How can a small helical protein grip a surface where hydrophobic side chains sit among charges of both signs? This site on a WD repeat-containing protein from Cylindrospermopsis mixes leucine and isoleucine with arginines and acidic residues, and covering charged groups means displacing some of the water around them. All structures and outcomes here are computational predictions, and none comes from experiment.

Target sequence, possibly one domain of the protein: MNNLENVANDNHDAIRSILRAINFSQGQFSLIFLHCNCVRLHQKIAVKLRSSYCTKIEEINLSPSAMSLYDNISATMVNIQPYAVMVFGLDAVKNLDSILQVSNQIREEFSKKFAFPLFIWIDDQVLRRIIRIAPDLESWGTIIDIDNFLN

Starting minibinder, 68 residues: MNVAERIAQRYIERGRQPGLTKAEIEEILREGLAELREELRKAKTEREKDEAVDAIVRLRREFIKILQ

This is the structural model for those sequences.
């Protein structure tokens, strides 16, 4: 039995979707919400992406005290132009509504400043707040349902 | 049932029909989300907005189950 192939198939579709978005968005901004309610699954996907020599994804882990999505992403760009950025921890920030409100208000600054795909991990609770508080930001984004690839 | 719940239920029932391909189920979800997002845009009260958001989240969750 090919246990390795079965595990690869479960993660392969999610990883393929992420890698495809990176390849098609090179040199331009795109916003992708990775919808997943399973904490361990997004860790597994992150590990697999880091081991890929074809992609250089900059990972941002928001602290609970984070105040700005834009500022945290901008800070990573001081010395490098990443192929992609992947944001973790939005579900654990203390000031989610404020972060979303500001991000929605300044959404055009994302496309002016960033020339790479931006992936943001979200769960149902973050998704509810995005739909309600940041509808303009949400309309710019594509949602990939990671739970569809694994149970 | 409120309007948003009825919309979500209609699309969930469509997505549960036997014989649908994965692509057809995904298209039904896309249509349902578009209609519910329009309901959210039209909503005038905080209650109506909450109902539309709840329906959107429910629709996505049920389609995850359908696609498993």
């Amino acid at each position: 039995m090919n246990n390795l192939e079965n595990v690869a198939n479960d993660n392969h579709d999610a990883i393929r979707s992420i890698l495809r978005a990176i390849n098609f968005s090179q040199g331009q901004f795109s916003l992708i919400f990775l919808h997943c309610n399973c904490v361990r699954l997004h860790q597994k996907i992150a590990v697999k992406l880091r081991s890929s020599y074809c992609t250089k994804i900059e990972e941002i882990n928001l602290s609970p005290s984070a105040m700005s999505l834009y500022d945290n992403i901008s800070a990573t760009m001081v010395n490098i132009q990443p192929y992609a950025v992947m944001v973790f921890g939005l579900d654990a920030v203390k000031n989610l509504d404020s972060i979303l409100q500001v991000s929605n208000q300044i959404r055009e600054e994302f496309s002016k400043k960033f020339a790479f795909p931006l992936f943001i991990w979200i769960d149902d609770q973050v998704l509810r707040r995005i739909i309600r508080i940041a509808p303009d930001l949400e309309s710019w984004g594509t949602i990939i349902d990671i739970d569809n690839f694994l149970n | 049932m409120n309007v948003a719940e009825r919309i979500a239920q209609r699309y969930i029932e469509r997505g549960r029909q036997p014989g649908l391909t994965k692509a057809e189920i995904e298209e039904i979800l896309r249509e349902g989300l578009a209609e519910l997002r329009e309901e959210l845009r039209k909503a005038k009260t905080e209650r109506e907005k909450d109902e539309a958001v709840d329906a959107i989240v429910r629709l996505r969750r049920e389609f995850i189950k359908i696609l498993q």

The binder engages the target mainly through helix 3. Each trial mutates the baseline, the best design so far, and is compared with it. Mutated residues always belong to the binder.

## Trial 1: L40 and R60

L40, on helix 2, grazes target I131. R60, on helix 3, lies against target I143 and forms a salt bridge with target D145. What do L40->F and R60->V do together?

Result: Predicted binding is greatly reduced, and the starting design remains the baseline. The variant cannot be placed reliably on the target. Valine cannot keep the salt bridge and phenylalanine may crowd its neighbors, but their effects cannot be separated.

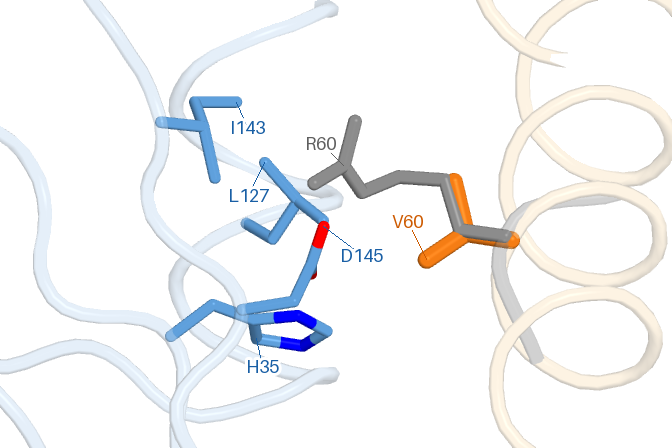
R60->V, with the variant laid onto the earlier design's pose, shows the old side chain in gray, the new one in orange and target H35, L127, I143 and D145 in blue. In every panel, a dashed line is a polar contact in that particular model; the discussion ignores those that don't recur across predictions.

## Trial 2: L67

L67, near the end of helix 3, has no consistent contact with the target. How does L67->R fare?

Result: The mutation is predicted to be beneficial and enters the baseline. R67 forms a salt bridge with target D145, and binder V57 gains packing against target D124 and L127. Offering the acid another positive partner probably helps seat the helix.

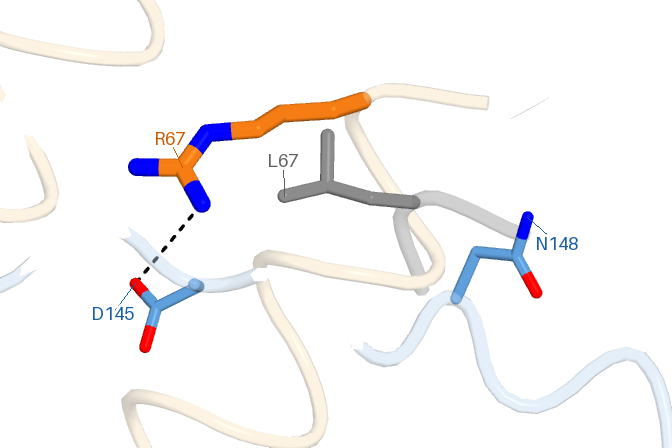
L67->R is shown with target D145 and N148.

## Trial 3: V57 and K65

On helix 3, V57 nestles against target D124, L127 and R128, while K65 rests on target F149. What follows from V57->F with K65->L?

Result: The variant underperforms in silico and is set aside. F57 touches the same residues as valine, but L65 has no lasting target contact. Binder I64 also loses its packing against target D147, and binder R67 its bridge to target D145. The bulky ring may shift the helix, or the lysine may have steadied this end.

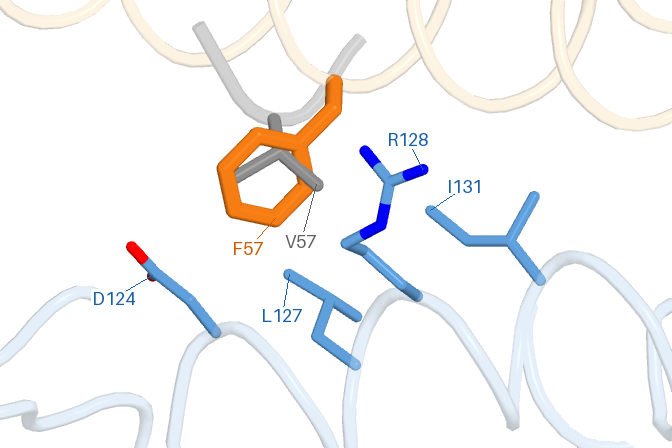
V57->F is shown with target D124, L127, R128 and I131.

## Trial 4: R41

R41 sits on helix 2 without a regular target partner. Does R41->K make a difference?

Result: Predicted binding is essentially unchanged, and the baseline keeps R41. Lysine also stays out of contact and preserves the positive charge, which plausibly explains the outcome.

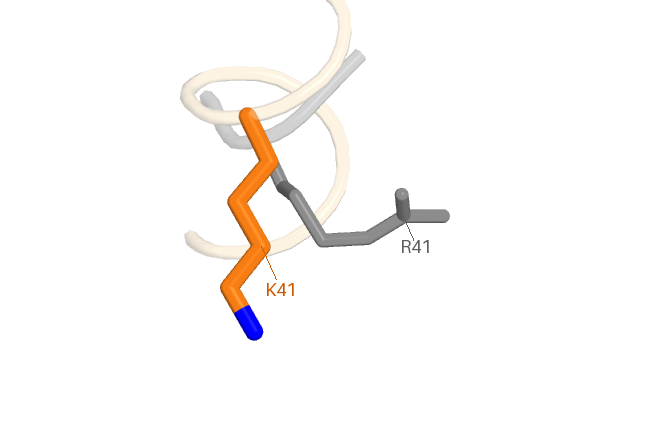
R41->K is shown with no target residue close enough to draw.

## Trial 5: E46

E46, early in helix 3, forms a salt bridge with target R132. What happens when E46->D shortens the side chain?

Result: The mutation is predicted to be neutral and is not adopted. D46 still bridges to R132, so either acid seems able to reach it. Farther along, binder I64 loses contact with target D147 at no evident cost.

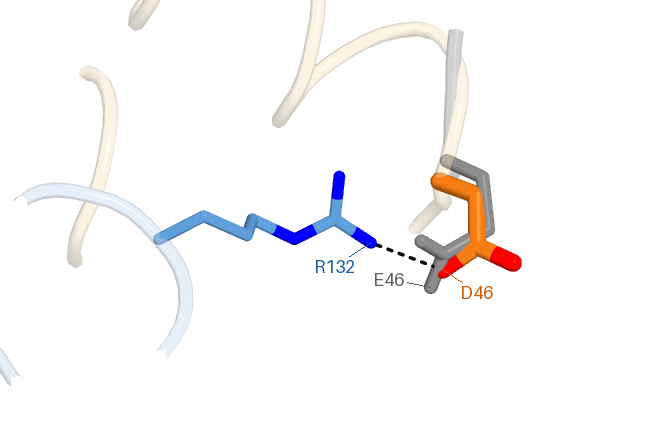
E46->D is shown with target R132.

## Trial 6: V57 and R61

V57 contacts target D124, L127 and R128, and R61, a helical turn away, makes a salt bridge with that same D124. What is the effect of V57->A plus R61->A?

Result: This variant is expected to be a much weaker binder and is dropped. No dependable bound arrangement emerges. Alanine offers less packing surface and no charge, so the middle of the interface probably loses its grip, though either mutation could be mainly responsible.

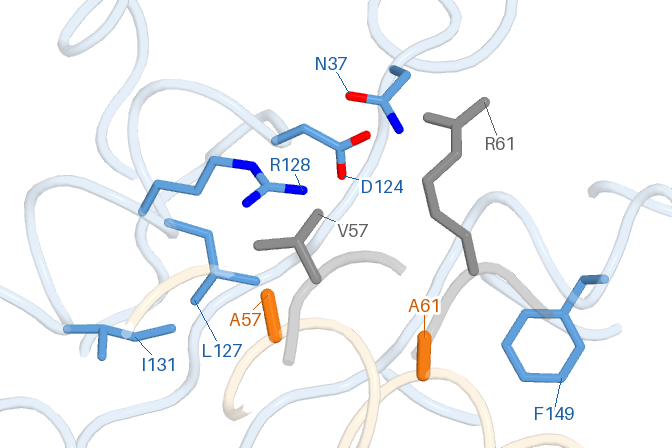
V57->A and R61->A are shown with target N37, D124, L127, R128, I131 and F149.

## Trial 7: D50 and R61

Helix 3 residues D50 and R61 form salt bridges with target R132 and D124, respectively. How does the design respond to D50->Y and R61->D?

Result: The pair is computed to be strongly unfavorable, and the baseline stands. The binder's placement is too uncertain to assign contacts. Tyrosine removes a negative partner for R132, and aspartate would bring like charge toward D124, so either or both could explain the loss.

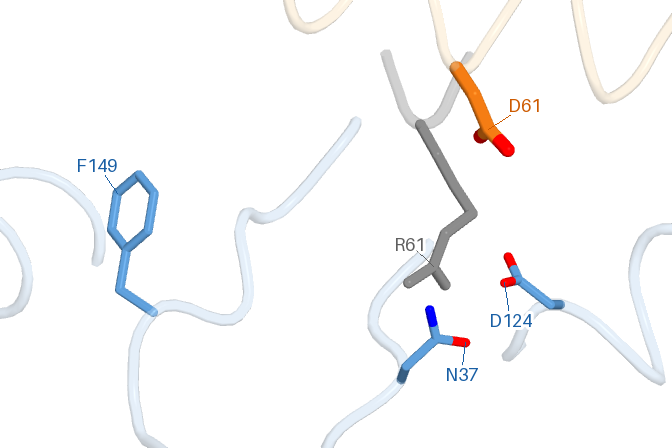
R61->D is shown with target N37, D124 and F149.

## Trial 8: R60

R60 combines packing against target I143 with a salt bridge to target D145. What does R60->W bring?

Result: Predicted binding is reduced, so arginine stays. W60 spreads across target H35, L127, I143 and D145 but cannot form a salt bridge. Binder Q68 gains a hydrogen bond to target N148, while binder V57 loses target D124 and L127, and binder I64 loses target D147. The ring's broader coverage apparently does not repay the lost charge pairing and disturbed packing.

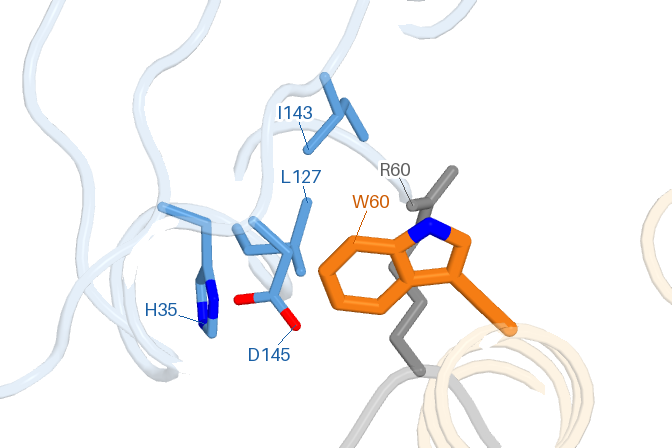
R60->W is shown with target H35, L127, I143 and D145.

## Trial 9: R41 and E46

R41 still lacks a stable target contact, and E46 still pairs with target R132. What happens when R41->K and E46->D are combined?

Result: The variant outperforms the baseline in silico, and both mutations are carried forward. K41 remains off the interface and D46 keeps the salt bridge. Each was predicted to be neutral alone, and the contacts do not explain their joint benefit.

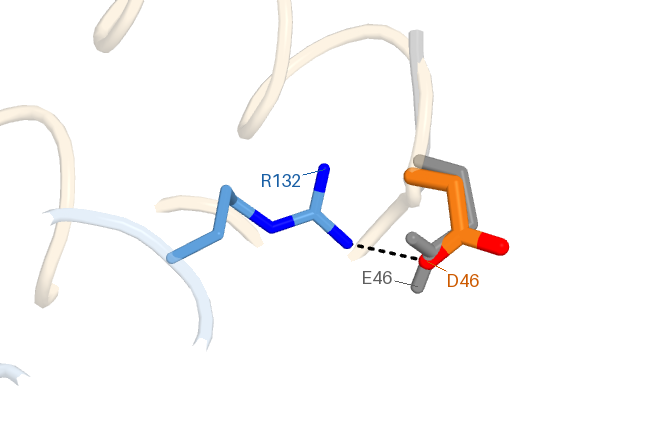
E46->D is shown beside target R132.

## Trial 10: E13

E13 lies on helix 1 and makes no persistent contact with the target. Does E13->A matter?

Result: Predicted binding is about the same, and E13 is retained. Alanine makes no persistent contact either, suggesting that this charge contributes little to recognition.

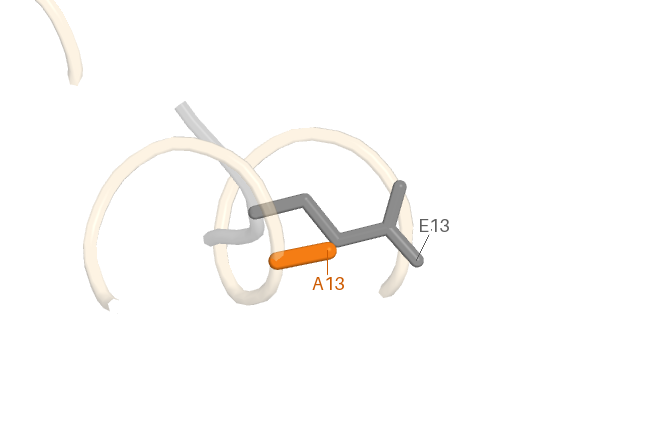
E13->A is shown with no target residue near enough to include.

## Trial 11: I64

I64, late in helix 3, leans on target D145 and D147. How does the isomer swap I64->L turn out?

Result: The mutation is predicted to be deleterious and is discarded. L64 touches D145 but no longer D147. Since the side chains are alike in size and hydrophobicity, isoleucine's branching near the backbone probably fits this spot better.

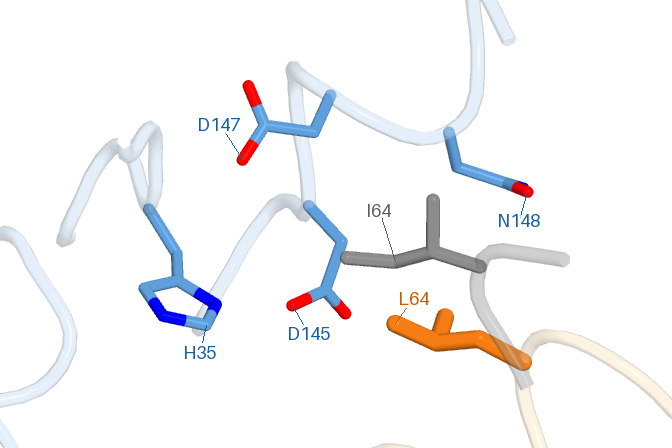
I64->L is shown with target H35, D145, D147 and N148.

## Trial 12: Q9 and R30

Neither Q9 on helix 1 nor R30 on helix 2 regularly touches the target. What comes of Q9->A with R30->K?

Result: Together they are predicted to be neutral, and neither is kept. The new side chains also stay off the interface, which likely leaves them little influence.

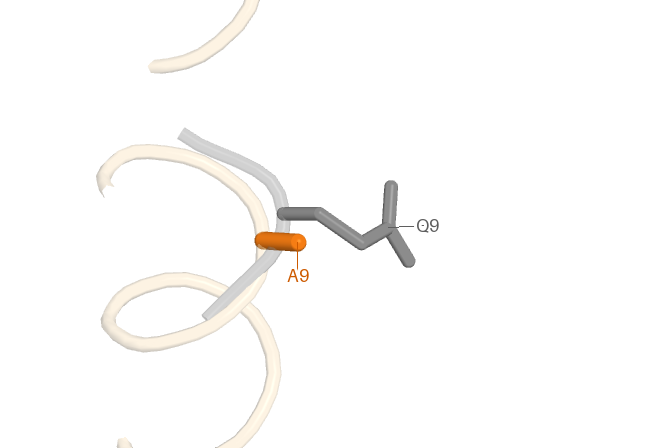
Q9->A is shown with no target residue within drawing range.

## Trial 13: R58 and R61

On helix 3, R58 has no settled target partner, whereas R61 forms a salt bridge with target D124. What do R58->H and R61->N do together?

Result: Predicted binding is greatly improved, and both mutations join the baseline. N61 hydrogen-bonds to D124, while H58 still has no settled partner. A compact, neutral donor may suit an acid that lies close to target R128, and removing the arginines may ease repulsion from that basic neighbor. Neither mutation is tested alone, so the gain belongs to the pair.

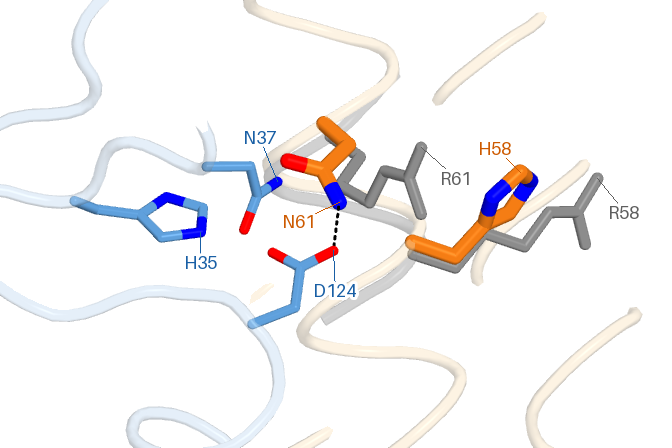
R61->N and R58->H are shown with target H35, N37 and D124.

## Trial 14: D46

D46 holds a salt bridge with target R132. What happens when D46->N turns the acid into an amide?

Result: Predicted binding is effectively unchanged, and D46 stays. N46 hydrogen-bonds to R132. A neutral polar partner seems sufficient here, perhaps because binder D50 already offers that arginine a negative charge.

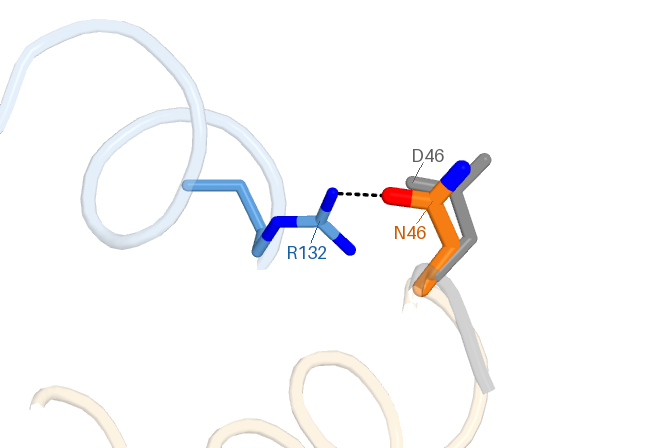
D46->N is shown with target R132.

## Trial 15: D50 and I64

D50 pairs with target R132, and I64 sits against target D145 and D147. How does D50->E fare alongside I64->L?

Result: The variant is expected to be a weaker binder and is not retained. E50 forms salt bridges with target R129 and R132, and L64 touches target D145, I146 and D147, so these broader contacts do not explain the decline. I64->L is a plausible cause, being computed to be unfavorable alone, but the separate effect of D50->E is unknown.

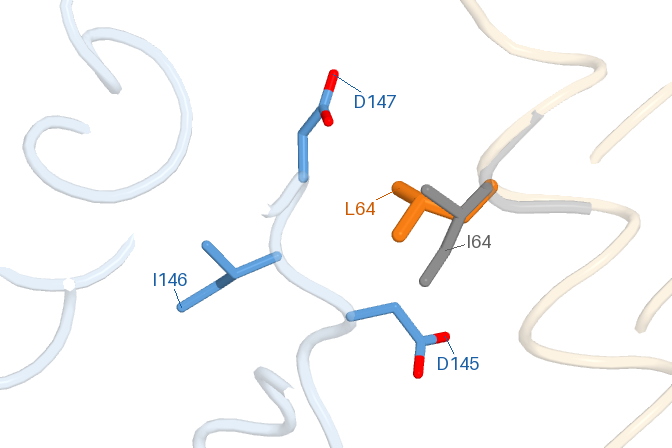
I64->L is shown with target D145, I146 and D147.

## Trial 16: N61

N61 makes a hydrogen bond with target D124. What is the effect of N61->E?

Result: Predicted binding is sharply reduced, and the baseline keeps N61. E61 puts a negative charge beside D124. Binder V57 loses packing against target D124 and L127, and binder R60 against target D145, although binder L40 gains contact with target I131. Repulsion between the acids probably unsettles the helix, which also fits the outcome of the variant containing R61->D.

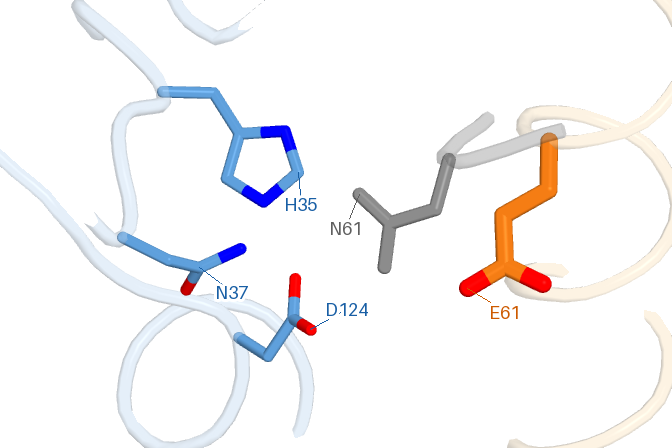
N61->E is shown with target H35, N37 and D124.

## What this target wants

The best design overall comes from trial 13 and carries R41->K, E46->D, R58->H, R61->N and L67->R. It is expected to be a much stronger binder than the starting design, and its interface is modelled with confidence.

Final sequence: MNVAERIAQRYIERGRQPGLTKAEIEEILREGLAELREELKKAKTDREKDEAVDAIVHLRNEFIKIRQ

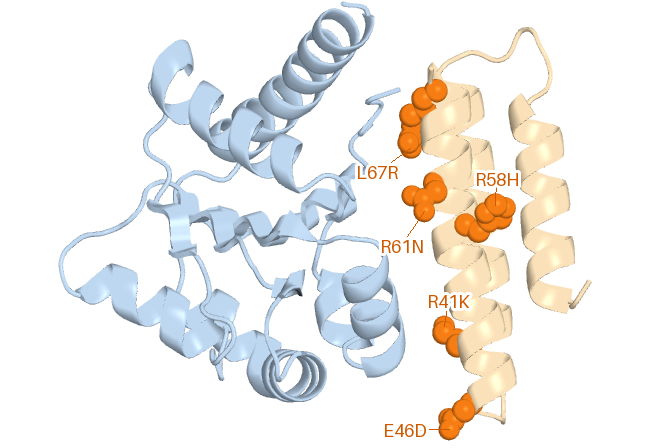
The final complex shows the target in pale blue and the binder in pale orange, with side chains that differ from the start as orange spheres.

The predictions favor a helix whose chemistry follows the target's from one end to the other. At the basic end of the site, binder D46 and D50 pair with target R132, and binder D54 with target R128, although position 46 also accepts an amide. From helix 2, binder R37 pairs with target E138.

In the middle, the favored design uses compact hydrophobic side chains: binder V53, I56 and V57 together cover target L127, I131 and nearby charged side chains. Position 61 appears to need a hydrogen-bond donor for target D124, with asparagine, accompanied by H58, giving the best prediction. At the acidic end, the predictions favor arginines at binder positions 60 and 67 to pair with target D145, and isoleucine at 64 to fit against target D145 and D147.

The predictions argue most clearly against an acid at binder position 61, and also against tryptophan at 60 and leucine at 64. Enlarging or shrinking V57 is suspect, though both are tested only alongside other mutations. Touching more of this target does not by itself improve predicted binding, and side chains that match its local charge and shape appear to matter more.